An antibody Fv against a Lactococcus S24 family peptidase

The starting design was an antibody Fv that sat across several strands and neighbouring loops of a Lactococcus S24 family peptidase, with both its chains engaged. Nothing was tested at the bench, so all structures and binding effects here are computed predictions.

Target: MENFATEPDVRYDYAAEIEGNSMEPKFHSGDIALIRKTHVNDYDGCVCVIDDIANQRVYIKKIHIEDTHVRLESLNKDTYDNGELIYPDILLENTENLRLIGKVIDSFKPIEIK

Starting design: VH: QVQLQETGGGLVQPGASMKLSCKASGFTFTDYWMYWVRQRPGQGLEWVAWIYWQVGKIDYNDKVKGRATITRDTSSNTAYLQMSSLTSEDTAVYYCARPGSYLDYWGQGTTVTVSS VL: DIVLTQTPLTLPVSPGQRATISCRASQSLEKFGLNALQWYQQKPGQPPKLLVYWGSNLASGVPARFSGSGSGTDFTLTIHPVEPEDFATYFCQQGRKKPPTFGGGTKLEIK

Predicted complex (target, then binder):
């Protein structure tokens, strides 16, 4: 079910449901992310969708294309009482089996239909 | 504003141990990769260790694995590289660095000489 | 490990001229459509300074007379015009596979 964020003034290639709280407060679980496939040079430091083929996992994270790995940063910086992050960075070192799907350019809360 | 400073170099005997320090200012180690890189006399650069503190990821060059240990003191924002069983092949200038993005910071280096 | 071979070992040039330094990798440095190849400048008694990342992107504050080009296994650093402060040693470095490795260096000397 597509909703109003698919209007002509927002160009995107994919849509995906956001699951979990790791991208709070900007993105909420159940939101629909709009993803634009562009040049890889545009992805570093941006919120992107990444397919980790070897582990059959898809991520929506702020990415950092670093030396011999890709580092995935969660926007949610909530900590446990001891000061450790609830959503620490994820390090993906098997770069041969990673695909950078695209950059998240917008998101919206879908309309509930009863 | 971001600065790295190594200390702890000097003349050491073969078979001895050393402990090098890298003090950071202007950033916190936990959010950034840190590298120990060395440069042997008349040779190029060689990474020694590759550390990401937030998730506890530490890698060592095979040449030092088993005799190198990295620790830190978060209260002083200082990282330590300790190496044992030193040989003349460990004689080098040792740098700590934050490379890997378009903004890089390196310390000035500290020289370790394993005696002849 | 990925081996980086730099040529020439020593490059004599006069100020105002063009300097061209080559780096050849033992295997492709391409990842995600980027080239995982950096160029560093090092002067005696100083740490390396990043000039170029991902093959062709200038690092912040680096003068436009520096440029990086190439892809896959063959990369070039070009300096034009060479200025007196550019006489130094230049290293390439790869970030394609662990461990990251460096080239042997090219010493740019005044002619």
């Amino acid at each position: 079910m597509e909703n109003f964020a698919t209007e002509p003034d927002v160009r995107y290639d994919y849509a995906a449901e956001i699951e979990g709280n790791s991208m709070e407060p900007k993105f909420h679980s159940g939101d629909i992310a709009l993803i634009r496939k562009t040049h890889v040079n545009d992805y570093d430091g941006c919120v992107c969708v990444i397919d980790d083929i070897a582990n059959q996992r898809v991520y929506i994270k702020k990415i950092h294309i670093e030396d011999t790995h890709v580092r995935l940063e969660s926007l949610n910086k909530d900590t446990y009482d001891n000061g450790e992050l609830i959503y620490p960075d994820i390090l993906l070192e098997n770069t041969e089996n990673l695909r950078l799907i695209g950059k998240v350019i917008d998101s919206f809360k879908p309309i509930e239909i009863k | 504003q971001v600065q790295l400073q190594e200390t702890g170099g000097g003349l050491v005997q073969p078979g001895a141990s050393m402990k090098l320090s890298c003090k950071a200012s202007g950033f916190t180690f936990t959010d950034y990769w840190m590298y120990w890189v060395r440069q042997r006399p008349g040779q190029g650069l060689e990474w020694v260790a590759w550390i990401y503190w937030q998730v506890g990821k530490i890698d060592y060059n095979d040449k030092v694995k088993g005799r190198a240990t990295i620790t830190r003191d978060t209260s002083s924002n200082t990282a330590y590289l300790q190496m044992s069983s030193l040989t003349s092949e460990d004689t080098a200038v040792y740098y700590c660095a934050r490379p890997g993005s378009y903004l890089d910071y390196w310390g000035q280096g500290t020289t370790v000489t394993v005696s002849s | 490990d990925i081996v980086l071979t730099q040529t020439p070992l020593t490059l004599p040039v006069s100020p105002g001229q063009r300097a061209t330094i080559s780096c050849r990798a033992s295997q492709s440095l391409e990842k995600f459509g980027l080239n995982a190849l950096q160029w560093y400048q090092q002067k005696p008694g100083q740490p390396p300074k990043l000039l170029v990342y991902w093959g062709s992107n200038l690092a912040s504050g680096v003068p436009a007379r520096f440029s990086g080009s190439g892809s896959g296994t063959d990369f070039t650093l070009t300096i034009h015009p060479v200025e007196p402060e550019d006489f130094a040693t230049y290293f390439c470095q790869q970030g394609r596979k662990k461990p990251p490795t460096f080239g042997g260096g090219t010493k740019l000397e005044i002619k």

Numbering runs sequentially along each chain; binder residues are marked heavy or light, and unmarked ones belong to the target. Heavy CDR2 lay against R71, D89 and L91, while heavy W33 hydrogen-bonded to E66 and H69. Light F32 and light L34 covered a hydrophobic patch that included I65, V70, L98 and L100. Basic side chains in light CDR3 paired with E93 and E96.

The first design carried heavy Y35Q, and predicted binding was far weaker than at the start. This CDR1 tyrosine had only grazed D67, yet without it the Fv could not be placed reliably. So slight a contact does not explain the loss; the ring may have supported the surrounding loops.

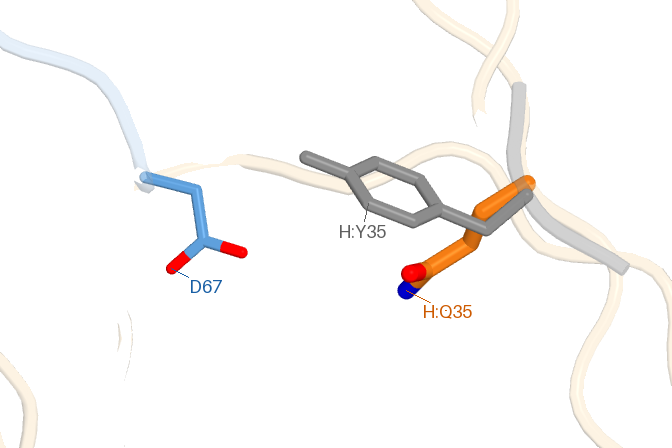
Heavy Y35Q near D67, laid onto the earlier pose, with the old side chain gray, the new one orange and target residues blue. Each close-up shows one of several predicted models, with close polar atoms joined by dashes; a bond that most other predictions lack is treated as absent in the text.

Heavy W50F, light K31E and light P100S together were predicted to be very harmful. The tryptophan had rested on H69 and the proline on T68, while the lysine had hydrogen-bonded to the backbone of E66 and D67. No dependable pose emerged. A glutamate facing that acidic stretch was a plausible culprit, but the swaps were not separated.

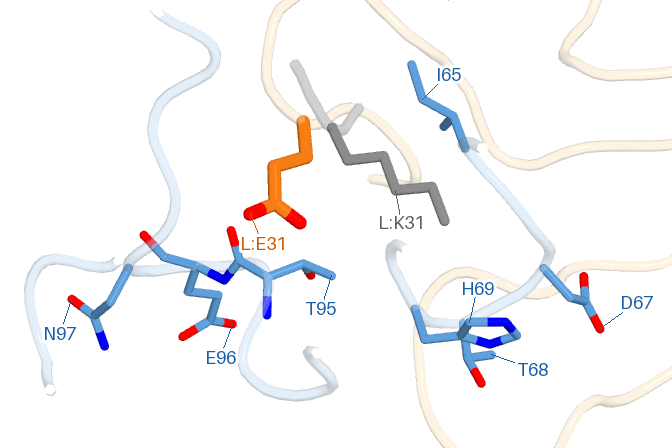
Light K31E laid onto the earlier pose, near D67, T68, H69 and E96.

With heavy V55G, light F32G and light L34F, predicted affinity fell steeply. The valine had touched L91, the phenylalanine V70, T95, L98 and L100, and the leucine V40 and I65. The variant's placement was uncertain. Two glycines probably stripped away hydrophobic cover and loosened the loops, though the added ring may also have fitted poorly.

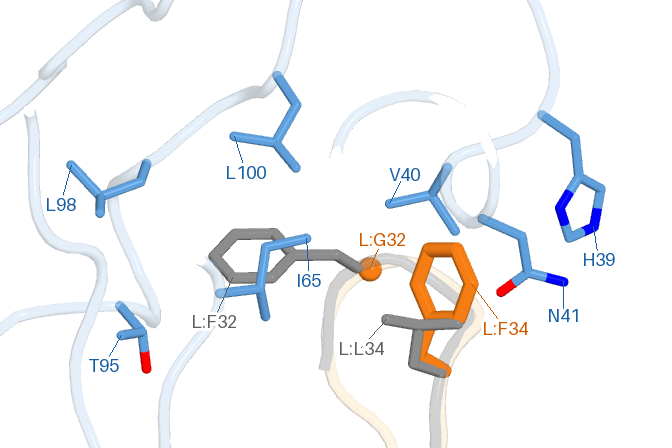
Light F32G and light L34F laid onto the earlier pose, beside V40, I65, L98 and L100.

The design combining heavy Y52F, light F32L and light A36M was predicted to bind better and became the running best. Heavy F52 stayed against R71, D89 and L91, giving up the hydroxyl's bond to D89. Light L32 retained L98 and L100 but not V70 or T95, and light M36 reached I65, where alanine had made no lasting contact. Nearby, light G95 gained a backbone-to-backbone hydrogen bond with T68, while bonds from light K31 to D67 and light R96 to T95 lapsed. Extra cover on I65 may have helped, but the credit belongs to the set.

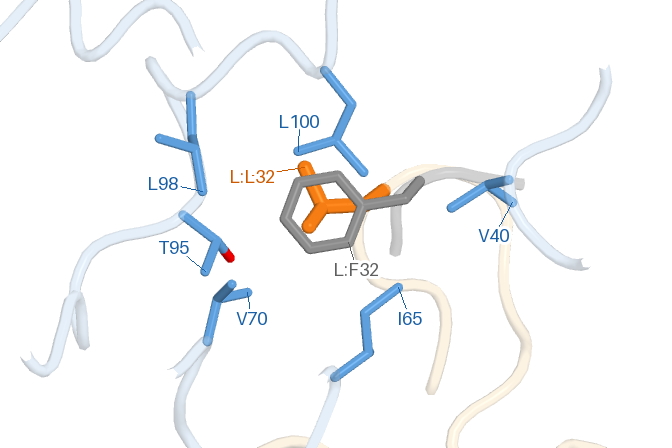
Light F32L among I65, V70, T95, L98 and L100.

On that background, heavy W33V was predicted to be neutral and was not kept. Valine still leaned on H69, although the hydrogen bond to E66 disappeared and light M36 left I65. An unfavorable approach of heavy D59 to E93 also vanished, perhaps offsetting those losses.

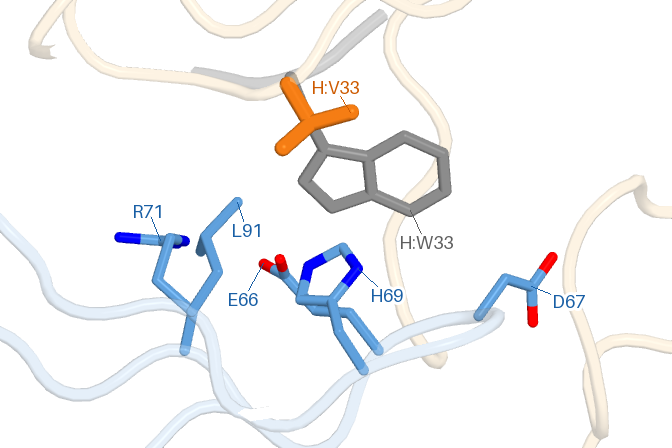
Heavy W33V beside E66, H69, R71 and L91.

Light W54Y, in CDR2, made predicted binding weaker. The tryptophan had lain over D44 and I65; the tyrosine instead touched and hydrogen-bonded to D51 in a shifted pose. Heavy W33 lost its packing on H69, and heavy S101 its bond to D44. The broad indole may therefore have helped hold the whole Fv in register.

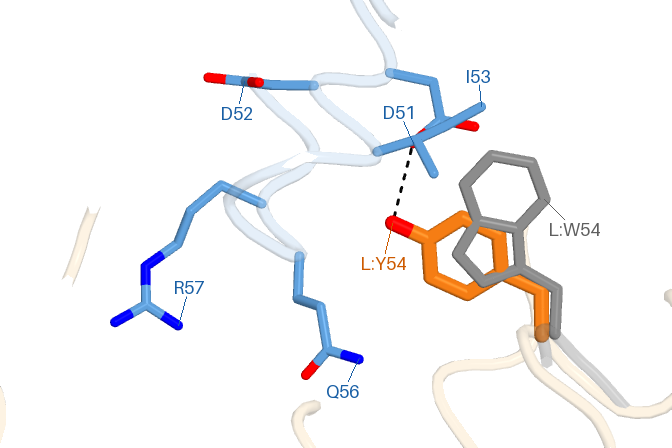
Light W54Y near D51, I53 and R57, with the old binder laid onto the new pose.

Next came heavy Q54K, light Q38E and light G95K, predicted to be strongly deleterious. Heavy Q54 had contacted L85 and D89, bonding to the latter's backbone. Light Q38 had brushed D67, and light G95 had paired with the T68 backbone. With no trustworthy pose, the cause remained open: an acid beside D67 and a long side chain crowding T68 were both candidates.

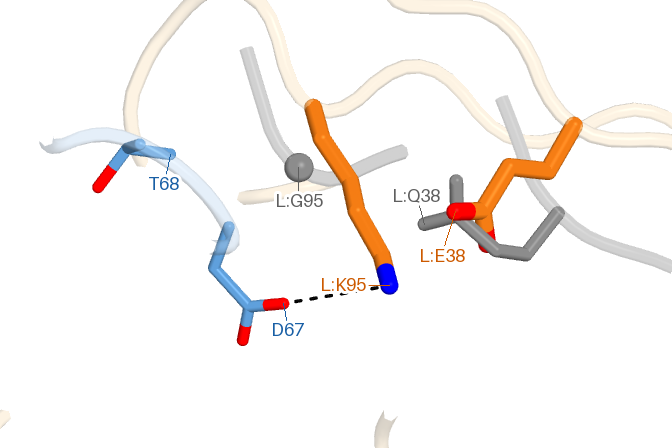
Light G95K and light Q38E beside D67 and T68.

The single swap light L32T was predicted to bind much worse. Leucine had nestled against L98 and L100, whereas the threonine design found no convincing fit. Since phenylalanine had also served here and glycine had featured in another large loss, this patch appeared to need a sizeable hydrophobic partner.

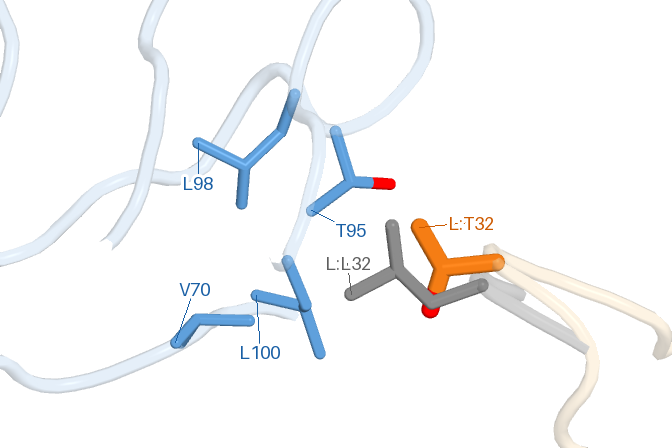
Light L32T laid onto the earlier pose, facing V70, T95, L98 and L100.

One residue along, with light K31F, predicted affinity rose, and the swap joined the running best. Lysine had bonded to the backbone of E66 and H69 and touched T95. Phenylalanine settled against I65, V70, T95 and L98, suggesting that burying this largely nonpolar surface was worth more than those bonds. Its neighbours adjusted: light L32 left L100 and made a backbone hydrogen bond with Y43, and light L34 traded V40 for N41 and Y43.

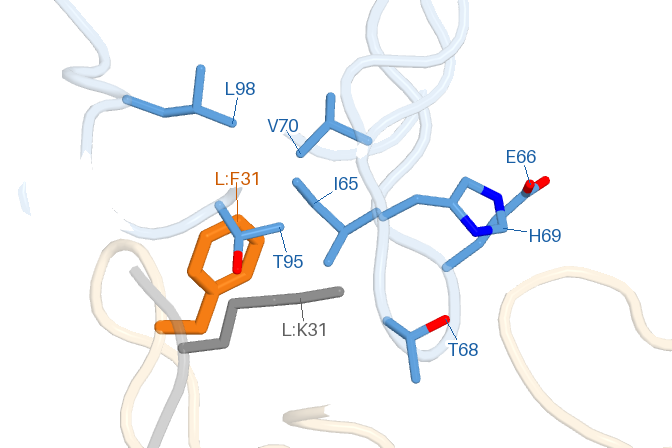
Light K31F among I65, E66, H69, V70, T95 and L98.

Heavy W33T was predicted to be harmful relative to this new running best. Tryptophan had bonded to E66 and H69 and covered H69 and L91; threonine scarcely reached E66 and H69. Heavy V55 and heavy K57 also came off L91. Size alone seemed an incomplete explanation, because valine had been tolerated. Keeping nonpolar contact with H69 may have mattered, although the two backgrounds differed.

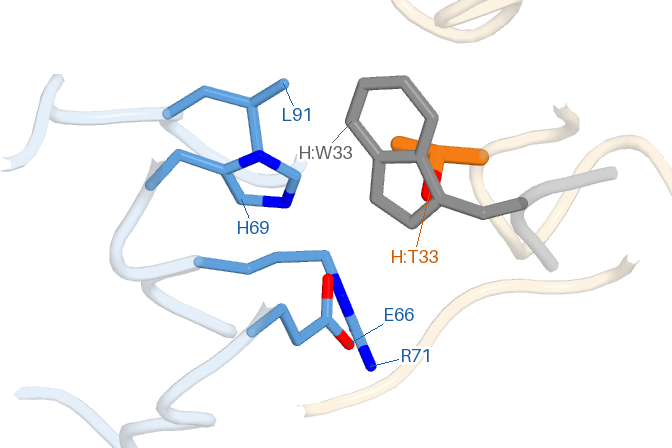
Heavy W33T beside E66, H69, R71 and L91.

Light P100I left predicted binding about the same and was set aside. The CDR3 proline had skimmed T68, while isoleucine pressed against D67. Light F31 and light R96 picked up N94, but light F31 lost I65 and heavy K57 lost its salt bridge to E93, apparently an even exchange.

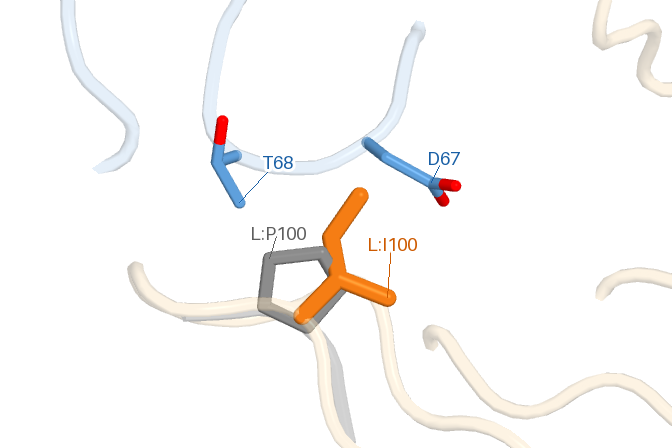
Light P100I next to D67 and T68.

For heavy W53F, heavy K57T and light K97S, predicted binding was weaker. Neither aromatic at heavy 53 engaged the target consistently. Heavy K57, however, had lain along L91 and paired with E93, and light K97 had paired with E96; their short replacements made only glancing contacts. Light F31 also slipped from I65 and T95. Lost charge pairing was a reasonable explanation, though no swap was isolated.

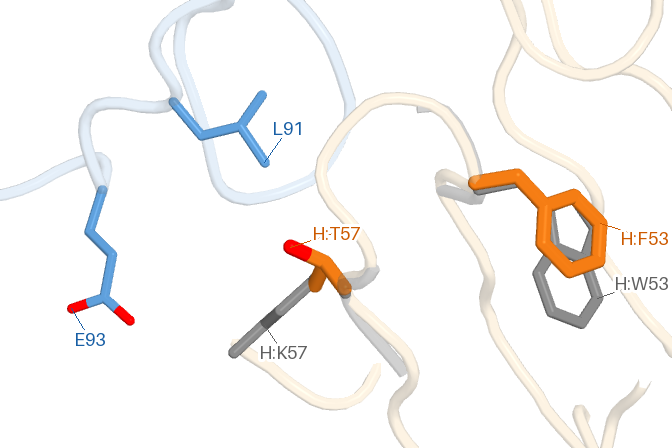
Heavy K57T and heavy W53F, shown with L91 and E93.

Heavy S101R, heavy Y102T and light A59Q were predicted to be harmless, and the running best stood. In heavy CDR3, arginine turned a marginal contact into a salt bridge with D44, and threonine just reached D67. Light 59 had no stable contact either way. The new ion pair may have repaid little more than the cost of shedding water.

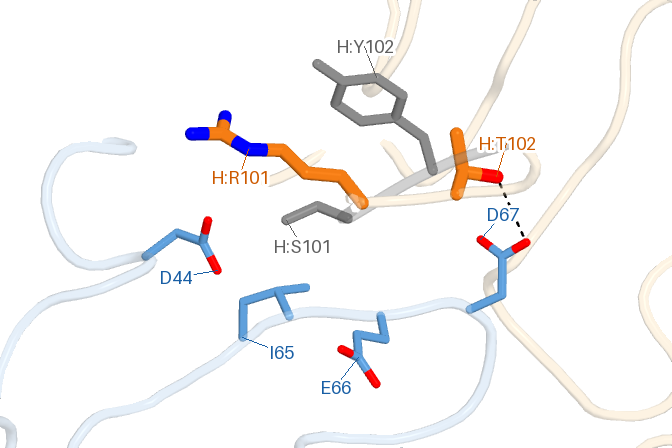
Heavy S101R and heavy Y102T near D44, I65, E66 and D67.

A design with heavy F52Y, light G95A and light P100R was predicted to bind worse. Tyrosine restored the bond to D89, alanine preserved the T68 backbone pairing, and arginine formed a salt bridge with D67, which heavy Y35 now engaged too. Meanwhile light L32 and light L34 lost Y43, and heavy K57 left L91. Added bulk around D67 may have eased the Fv away elsewhere, but the contacts did not single out a cause.

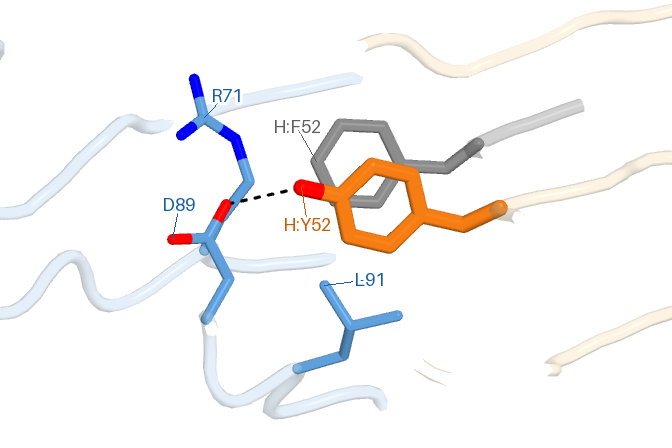
Heavy F52Y against R71, D89 and L91.

The best design overall carried heavy Y52F, light K31F, light F32L and light A36M. It was predicted to bind better than the start, with a confidently modelled interface.

Final design: VH: QVQLQETGGGLVQPGASMKLSCKASGFTFTDYWMYWVRQRPGQGLEWVAWIFWQVGKIDYNDKVKGRATITRDTSSNTAYLQMSSLTSEDTAVYYCARPGSYLDYWGQGTTVTVSS VL: DIVLTQTPLTLPVSPGQRATISCRASQSLEFLGLNMLQWYQQKPGQPPKLLVYWGSNLASGVPARFSGSGSGTDFTLTIHPVEPEDFATYFCQQGRKKPPTFGGGTKLEIK

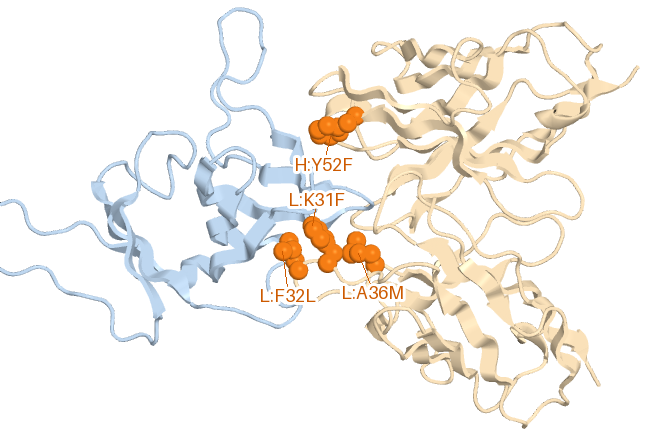
The final complex, with the target pale blue, the binder pale orange and side chains changed from the start as orange spheres.

For this target, the predictions favored hydrophobic cover from light CDR1 over I65, V70 and L98: phenylalanine at light 31, a substantial nonpolar residue at light 32, and possibly methionine at light 36. They also favored keeping tryptophan at light 54, tyrosine at heavy 35 and a nonpolar contact from heavy 33 to H69. Around that core, the best design had an aromatic at heavy 52, glycine at light 95 against the T68 backbone, and basic residues at heavy 57 and light 96 to 98 facing E93 and E96. The predictions argued against small or polar residues on the hydrophobic patch and, less certainly, against acids near D67. Designs that added salt bridges to D44 or D67 brought no predicted gain.